# Nanobody substitutions against a putative tick ABC transporter

The target was a putative ABC transporter from Ixodidae, possibly just one domain of it.

Target sequence: MSIVFQSYLGYCPQRDGVLDLLTGTETLVLQCQLKGIADTTNYIEVLLEVFNMEDIAEQLVGTYSAGNRRKLSLCLSMIGTPQVLLLDEPYVGISTMARKRIINYISALQRAAKMSIVLTSHR

Starting nanobody, numbered sequentially along the chain: QVQLQESGGGLVQPGGSLRLSCAASGTPLSKPGVGWYRQAPGKERELVASIIVGRGPSYAESVEGRFTISRDNVKNTLYLQMNSLKPEDTAMYYCRDDYYDSWGQGTQVTVSS

Computed backbone of the complex, before any changes:
Amino acid sequence: MSIVFQSYLGYCPQRDGVLDLLTGTETLVLQCQLKGIADTTNYIEVLLEVFNMEDIAEQLVGTYSAGNRRKLSLCLSMIGTPQVLLLDEPYVGISTMARKRIINYISALQRAAKMSIVLTSHR
Amino acid sequence: QVQLQESGGGLVQPGGSLRLSCAASGTPLSKPGVGWYRQAPGKERELVASIIVGRGPSYAESVEGRFTISRDNVKNTLYLQMNSLKPEDTAMYYCRDDYYDSWGQGTQVTVSS
Repeated sequence: MSIVFQSYLGYCPQRDGVLDLLTGTETLVLQCQLKGIADTTNYIEVLLEVFNMEDIAEQLVGTYSAGNRRKLSLCLSMIGTPQVLLLDEPYVGISTMARKRIINYISALQRAAKMSIVLTSHR
Repeated sequence: QVQLQESGGGLVQPGGSLRLSCAASGTPLSKPGVGWYRQAPGKERELVASIIVGRGPSYAESVEGRFTISRDNVKNTLYLQMNSLKPEDTAMYYCRDDYYDSWGQGTQVTVSS
């Protein structure tokens, strides 16, 4: 994965204290609003279940471990069903059960939406 | 683990209709994703229709406008209404819960004059 792509995704604005002051749920709601998705309650509830984030959903993102921030970032990347999804080692730090469920969900989206997925791994 | 049982298949003439049912037991059909697949002899299993959270119902191009997927959460059942059936729709039809990666045993649909 090139350094240029990581620089374009900007580790600065989203890692600043503004996002740290939102809960996981509030972050997901904001992303849905930015994507123009209405009636988000059920959608977010299911996503939290798929990503095994129910128990931290109402905690501030600033308190998340690096692994939980990665789960949230992965979840956010799929909102709005993008045409191309670029995933750089997306499952690091995710439990086997949650990983299987996330993979099943992503695979179902890919089949239904014909979404293109680029997956990279350094190992 | 969810257990799935398809029904409603059979022999029908071209232009006819069938309604497939997939009854779930053990656990409710998952909310993240459920769907219908089919496999014709000598071909790979293909997605026919699905319901996935965050999207409305989706259909294979070959069945768009003829098939309708729906679910009844009270009866814990997934349906596929198949109208204007063609000989190329002949296949074994399978219900799948994508989230649990669970399949039914299938129901045969044969469209022949």

All structures and binding effects described here came from computational prediction, with no laboratory measurement behind them.

## CDR3 and CDR1 against the target helices

The first mutant, Y100H in CDR3, scored far below the starting design, which served as the initial reference. The binder's Y100 had only grazed target R101 and N104, yet with the smaller, more polar histidine the model could not place the nanobody reliably. Such light contacts did not explain so large a loss; the tyrosine may have helped shape the loop.

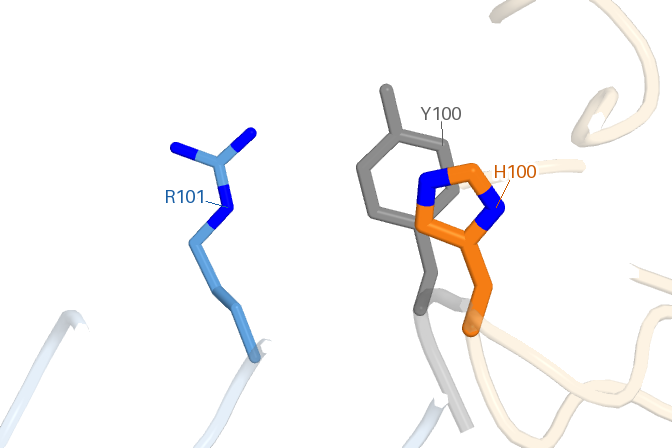
Y100H near target R101, with the old side chain in gray, the new one in orange and target residues in blue. Here and below, any dashes link polar atoms that lie close in one sampled model; the text follows the consensus of the predictions, so the two can differ.

P32V, in CDR1, was predicted to impair binding. The binder's proline had rested on V46 and V50, a hydrophobic patch on a target helix, and the mutant gave no dependable pose. Valine is also small and nonpolar, so the loss of proline's backbone constraint may have mattered in this background.

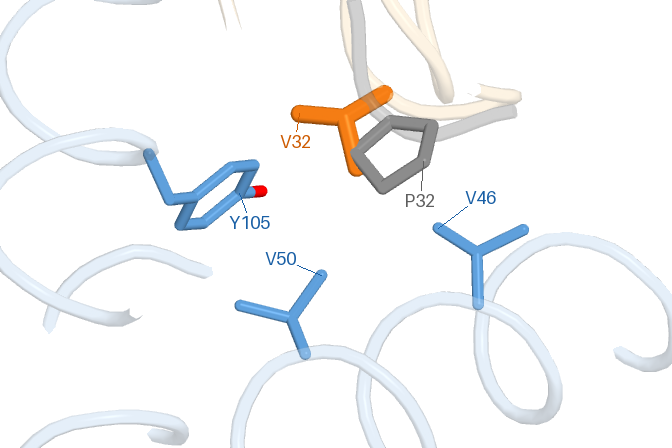
P32V with target V46, V50 and Y105.

The CDR3 mutant D98E scored above the reference and replaced it. Like the aspartate, the glutamate lay against target A108 and formed a salt bridge with target R111. Elsewhere, the binder's I52 gained a contact with target Y105. The extra methylene plausibly let the charge pair persist while the neighboring CDR2 settled closer to the helix.

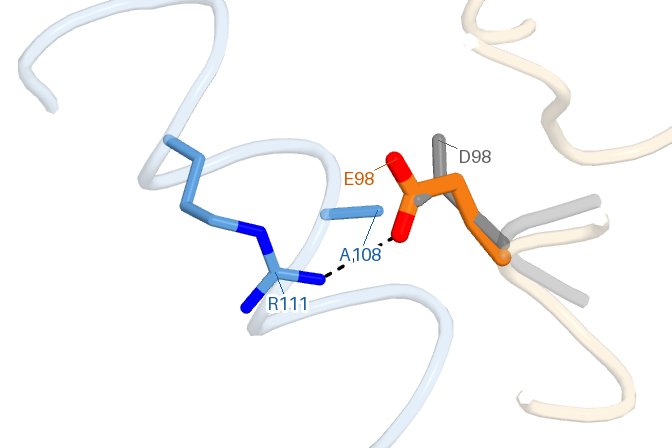
D98E with target A108 and R111.

## CDR2 position 54 and the core of CDR3

G54S, made on the D98E background, was predicted to bind more weakly. The CDR2 glycine had been at the edge of contact with target Y43 and T81. Serine did press against Y43, but target Y105 lost both its contact with the binder's I52 and its backbone hydrogen bond with V53. A small polar side chain apparently offered too little to pay for that rearrangement.

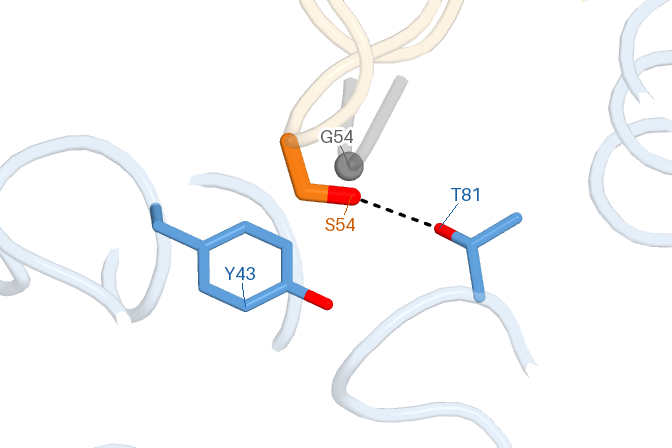
G54S with target Y43 and T81.

With Y99K, the nanobody scored far below the reference. This CDR3 tyrosine had packed against target V50 and R101, hydrogen-bonded to the backbone of E49 and V50, and made a backbone hydrogen bond with N104. The lysine mutant had no trustworthy pose. A flexible cation probably could not replace the flat ring and its hydroxyl, especially beside the positively charged R101.

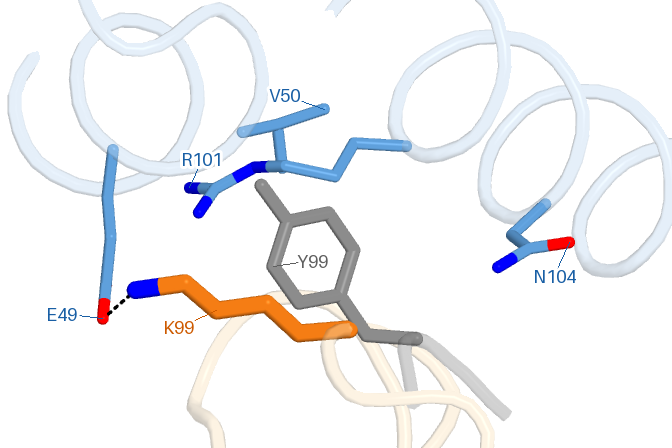
Y99K with target E49, V50, R101 and N104.

R96E, also in CDR3, was predicted to impair binding severely. The binder's R96 sat close to target R111, a like-charge pairing that reversal might have been expected to relieve, but the mutant could not be placed with confidence. The interface contacts did not account for this. One possibility is that R96 supported its own loop, where acidic D97 and E98 followed it directly.

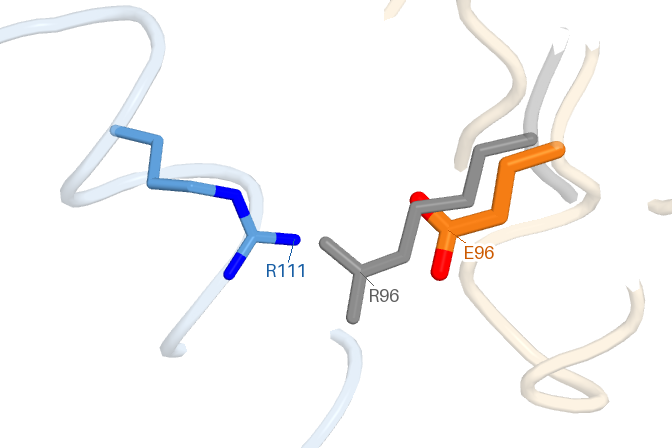
R96E with target R111.

G54F was predicted to improve binding and became the reference, now D98E/G54F. Where glycine had offered almost nothing, the phenyl ring covered Y43, V46 and L47 on a target helix. The binder's R55 traded its contact with target A113 for one with K114 and gained hydrogen bonds to the backbone of P82 and K114.

There were costs: the binder's K31 left target V46, and the V53 hydrogen bond to target Y105 disappeared, as it had with serine. The likely difference was that phenylalanine buried enough nonpolar surface to outweigh such losses.

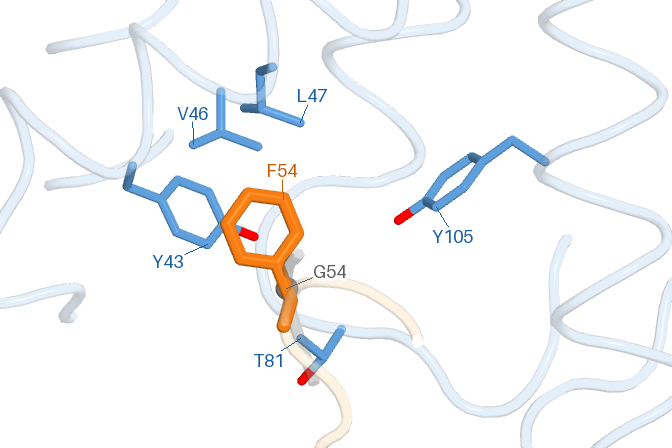
G54F with target Y43, V46, L47, T81 and Y105.

## CDR1 and the CDR2 edge by the target loops

K31Y in CDR1 scored far below the new reference, and no convincing pose emerged. The binder's lysine had only brushed target E49, which alone did not explain the drop. Tyrosine may have been too bulky there, or the positive charge may have been useful near the glutamate even without close contact.

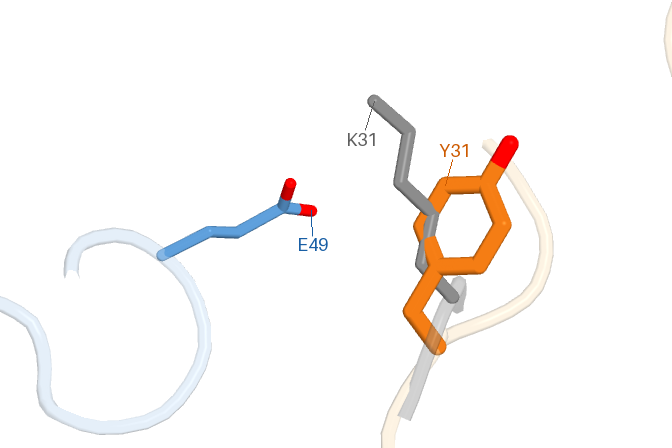
K31Y, laid onto the earlier design's pose, with target E49.

The CDR2 substitution R55V left predicted binding essentially unchanged and was not kept. Valine still touched target L109 and K114, but gave up arginine's contact with T81 and its hydrogen bonds to the backbone of P82 and K114. Meanwhile the binder's K31 came to rest on target E49, and V53 recovered its hydrogen bond with target Y105. Gains and losses may have cancelled, and the positive charge seemed dispensable.

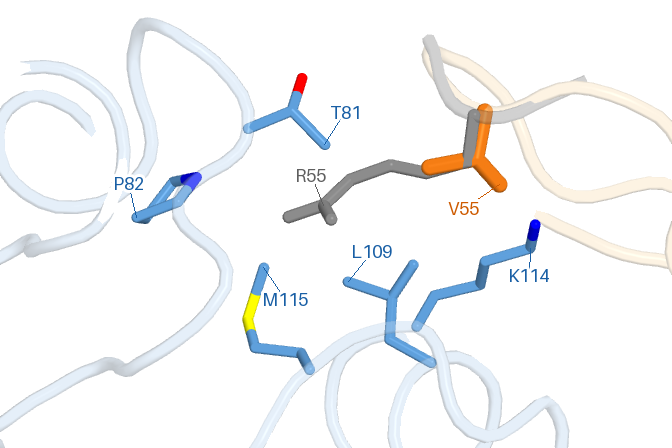
R55V with target T81, P82, L109, K114 and M115.

## Positions 32 and 99 around target V50

P32R was predicted to bind far more weakly than the reference. By this stage the binder's proline sat against target V50 and Y105, and arginine left the model without a reliable complex. A long, charged side chain was probably a poor fit for a close, largely nonpolar site.

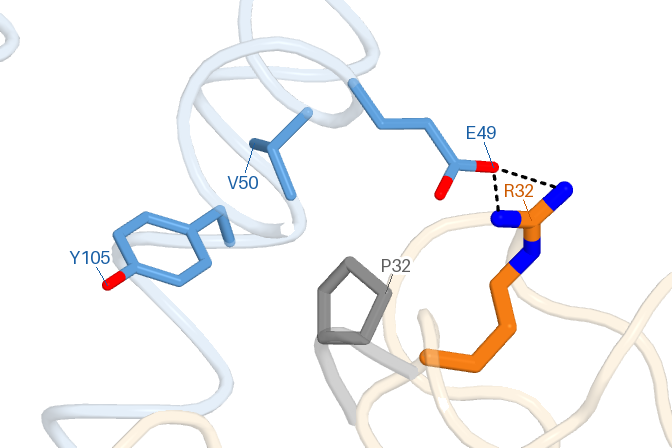
P32R with target E49, V50 and Y105.

Y99S also scored far below the reference, with no dependable pose. The binder's tyrosine had retained its hydrogen bonds and now packed against target Y105 as well as V50 and R101. Serine has a hydroxyl, but lacks the reach and the broad packing surface. Together with Y99K, this suggested that the site needed the aromatic scaffold as well as a hydrogen-bonding group.

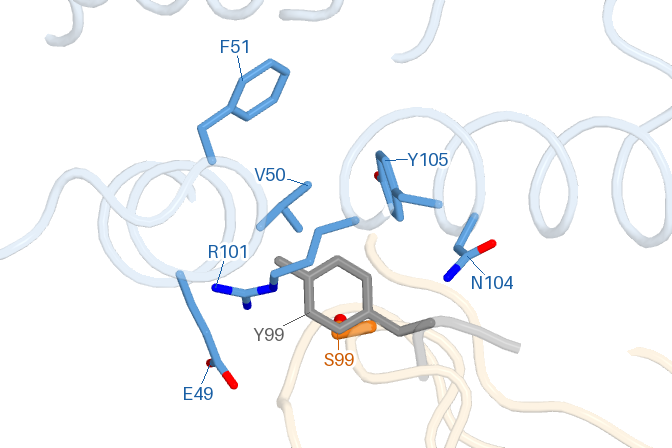
Y99S with target E49, V50, F51, R101, N104 and Y105.

## Along CDR2, with a return to CDR1

The R55Y mutant was predicted to bind more tightly, making D98E/G54F/R55Y the reference. Tyrosine kept arginine's contacts with target T81, L109 and K114 and extended them to P82 and M115. It retained the hydrogen bond to the P82 backbone, though not the one to K114, and the binder's V53 regained its bond with target Y105.

Valine had restored that same V53 bond without any net benefit. The advantage therefore probably came from the ring spreading across the target loops while still offering a polar group to their backbone.

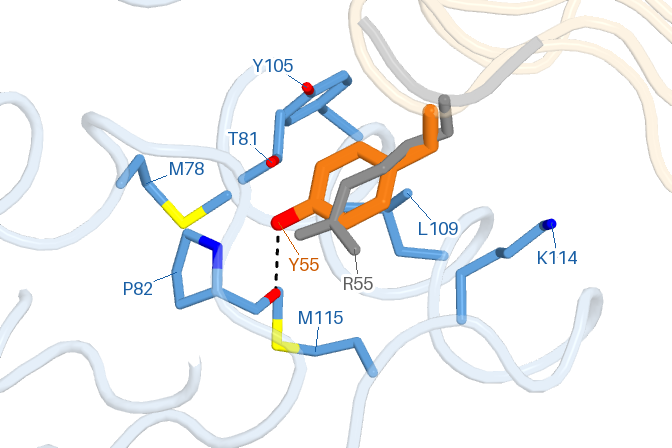
R55Y with target M78, T81, P82, Y105, L109, K114 and M115.

V53I scored about level with the reference, so valine stayed. Both CDR2 side chains lay against target V46 and Y105, and both versions made the backbone hydrogen bond with Y105. The added carbon found no new partner, consistent with a site already satisfied by a small branched residue.

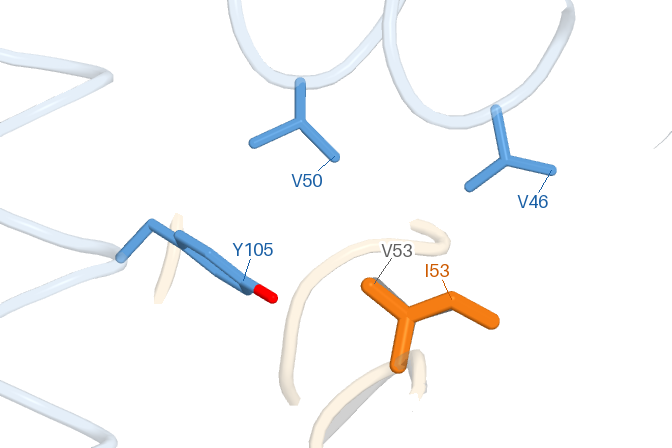
V53I with target V46, V50 and Y105.

Y55L was predicted to impair binding. Leucine touched target A112 and A113 instead of tyrosine's broad patch, and the hydrogen bond to the P82 backbone was gone. The binder's I52 and V53 lost their contact and hydrogen bond, respectively, with target Y105, and its framework L47 came away from target A112. Hydrophobicity alone appeared insufficient, since neither leucine nor valine had reproduced the benefit of tyrosine.

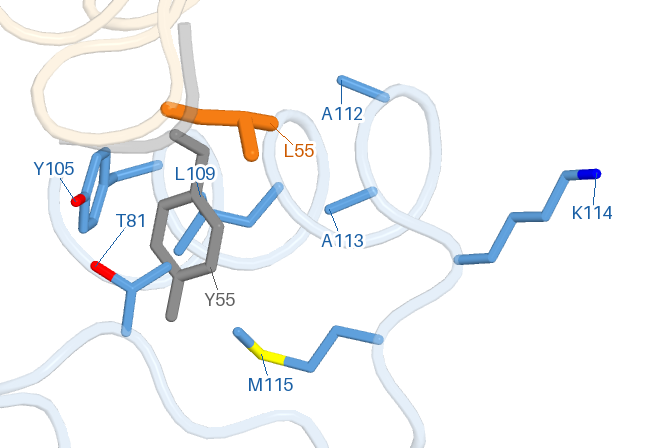
Y55L with target T81, Y105, L109, A112, A113, K114 and M115.

P32V, retried on the current reference, made no appreciable difference to predicted binding and was not adopted. This time valine took over proline's contacts with target V50 and Y105. The same substitution had scored below the starting design, so its effect depended on the background. The three intervening substitutions may have held the complex well enough to make proline's rigidity less important.

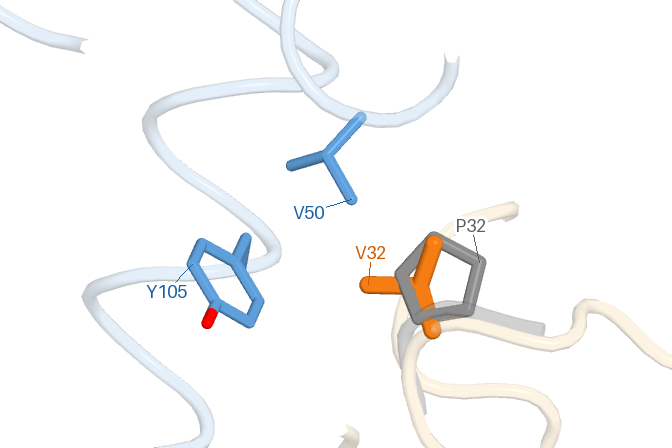
P32V with target V50 and Y105.

P57N in CDR2 scored about the same as the reference, which stayed in place. Proline and asparagine each came only marginally close to target K114. The position seemed too peripheral for this change in side chain to matter.

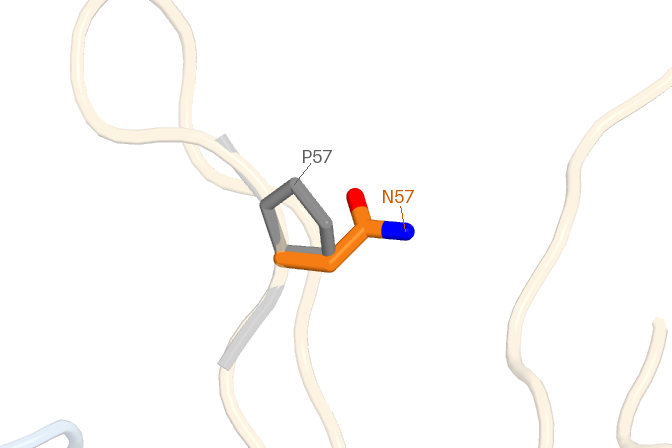
P57N, with no target residue close enough to be drawn.

## The resulting complex

The best design overall was D98E/G54F/R55Y, which scored far above the start and had a confidently predicted interface.

Final sequence: QVQLQESGGGLVQPGGSLRLSCAASGTPLSKPGVGWYRQAPGKERELVASIIVFYGPSYAESVEGRFTISRDNVKNTLYLQMNSLKPEDTAMYYCRDEYYDSWGQGTQVTVSS

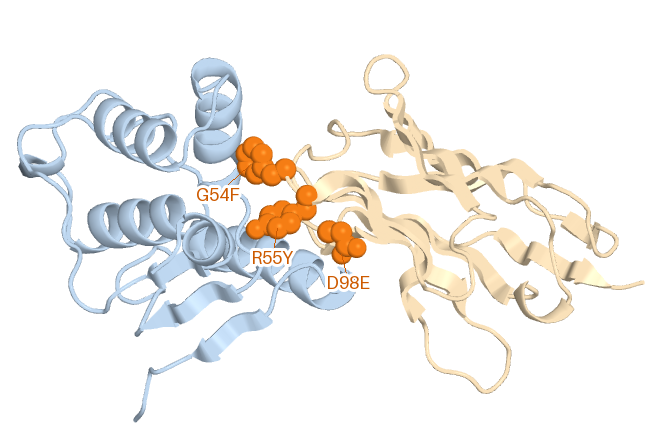
The whole final complex, with the target in pale blue, the binder in pale orange and side chains that differ from the start as orange spheres.

## What this target wants from a binder

The predictions favored aromatic coverage from CDR2. Binder position 54 did best with phenylalanine over the helical patch of target Y43, V46 and L47. Position 55 did best with tyrosine, which covered target L109 and the loop residues T81, P82, K114 and M115 while hydrogen-bonding to the P82 backbone. Beside them, the binder's I52, V53 and P32 surrounded target Y105 with compact nonpolar side chains. Isoleucine was tolerated at 53, and valine at 32 only in the later background.

In CDR3, the models favored tyrosine at 99, packed against target V50, R101 and Y105, and glutamate over aspartate at 98, paired with target R111. The binder's framework Y37 and L47 also engaged R111, although neither was varied. The binder's K31, R96 and Y100 were best left alone, despite earlier contacts that looked marginal or unfavorable. In the final model, K31 formed a salt bridge with target E49 and Y100 rested on target R101.

The predictions argued against lysine or serine at binder position 99, arginine at 32, serine at 54 and leucine at 55. They also strongly disfavored tyrosine at 31, histidine at 100 and reversing the charge at 96, however tempting the nearby target arginine made that look.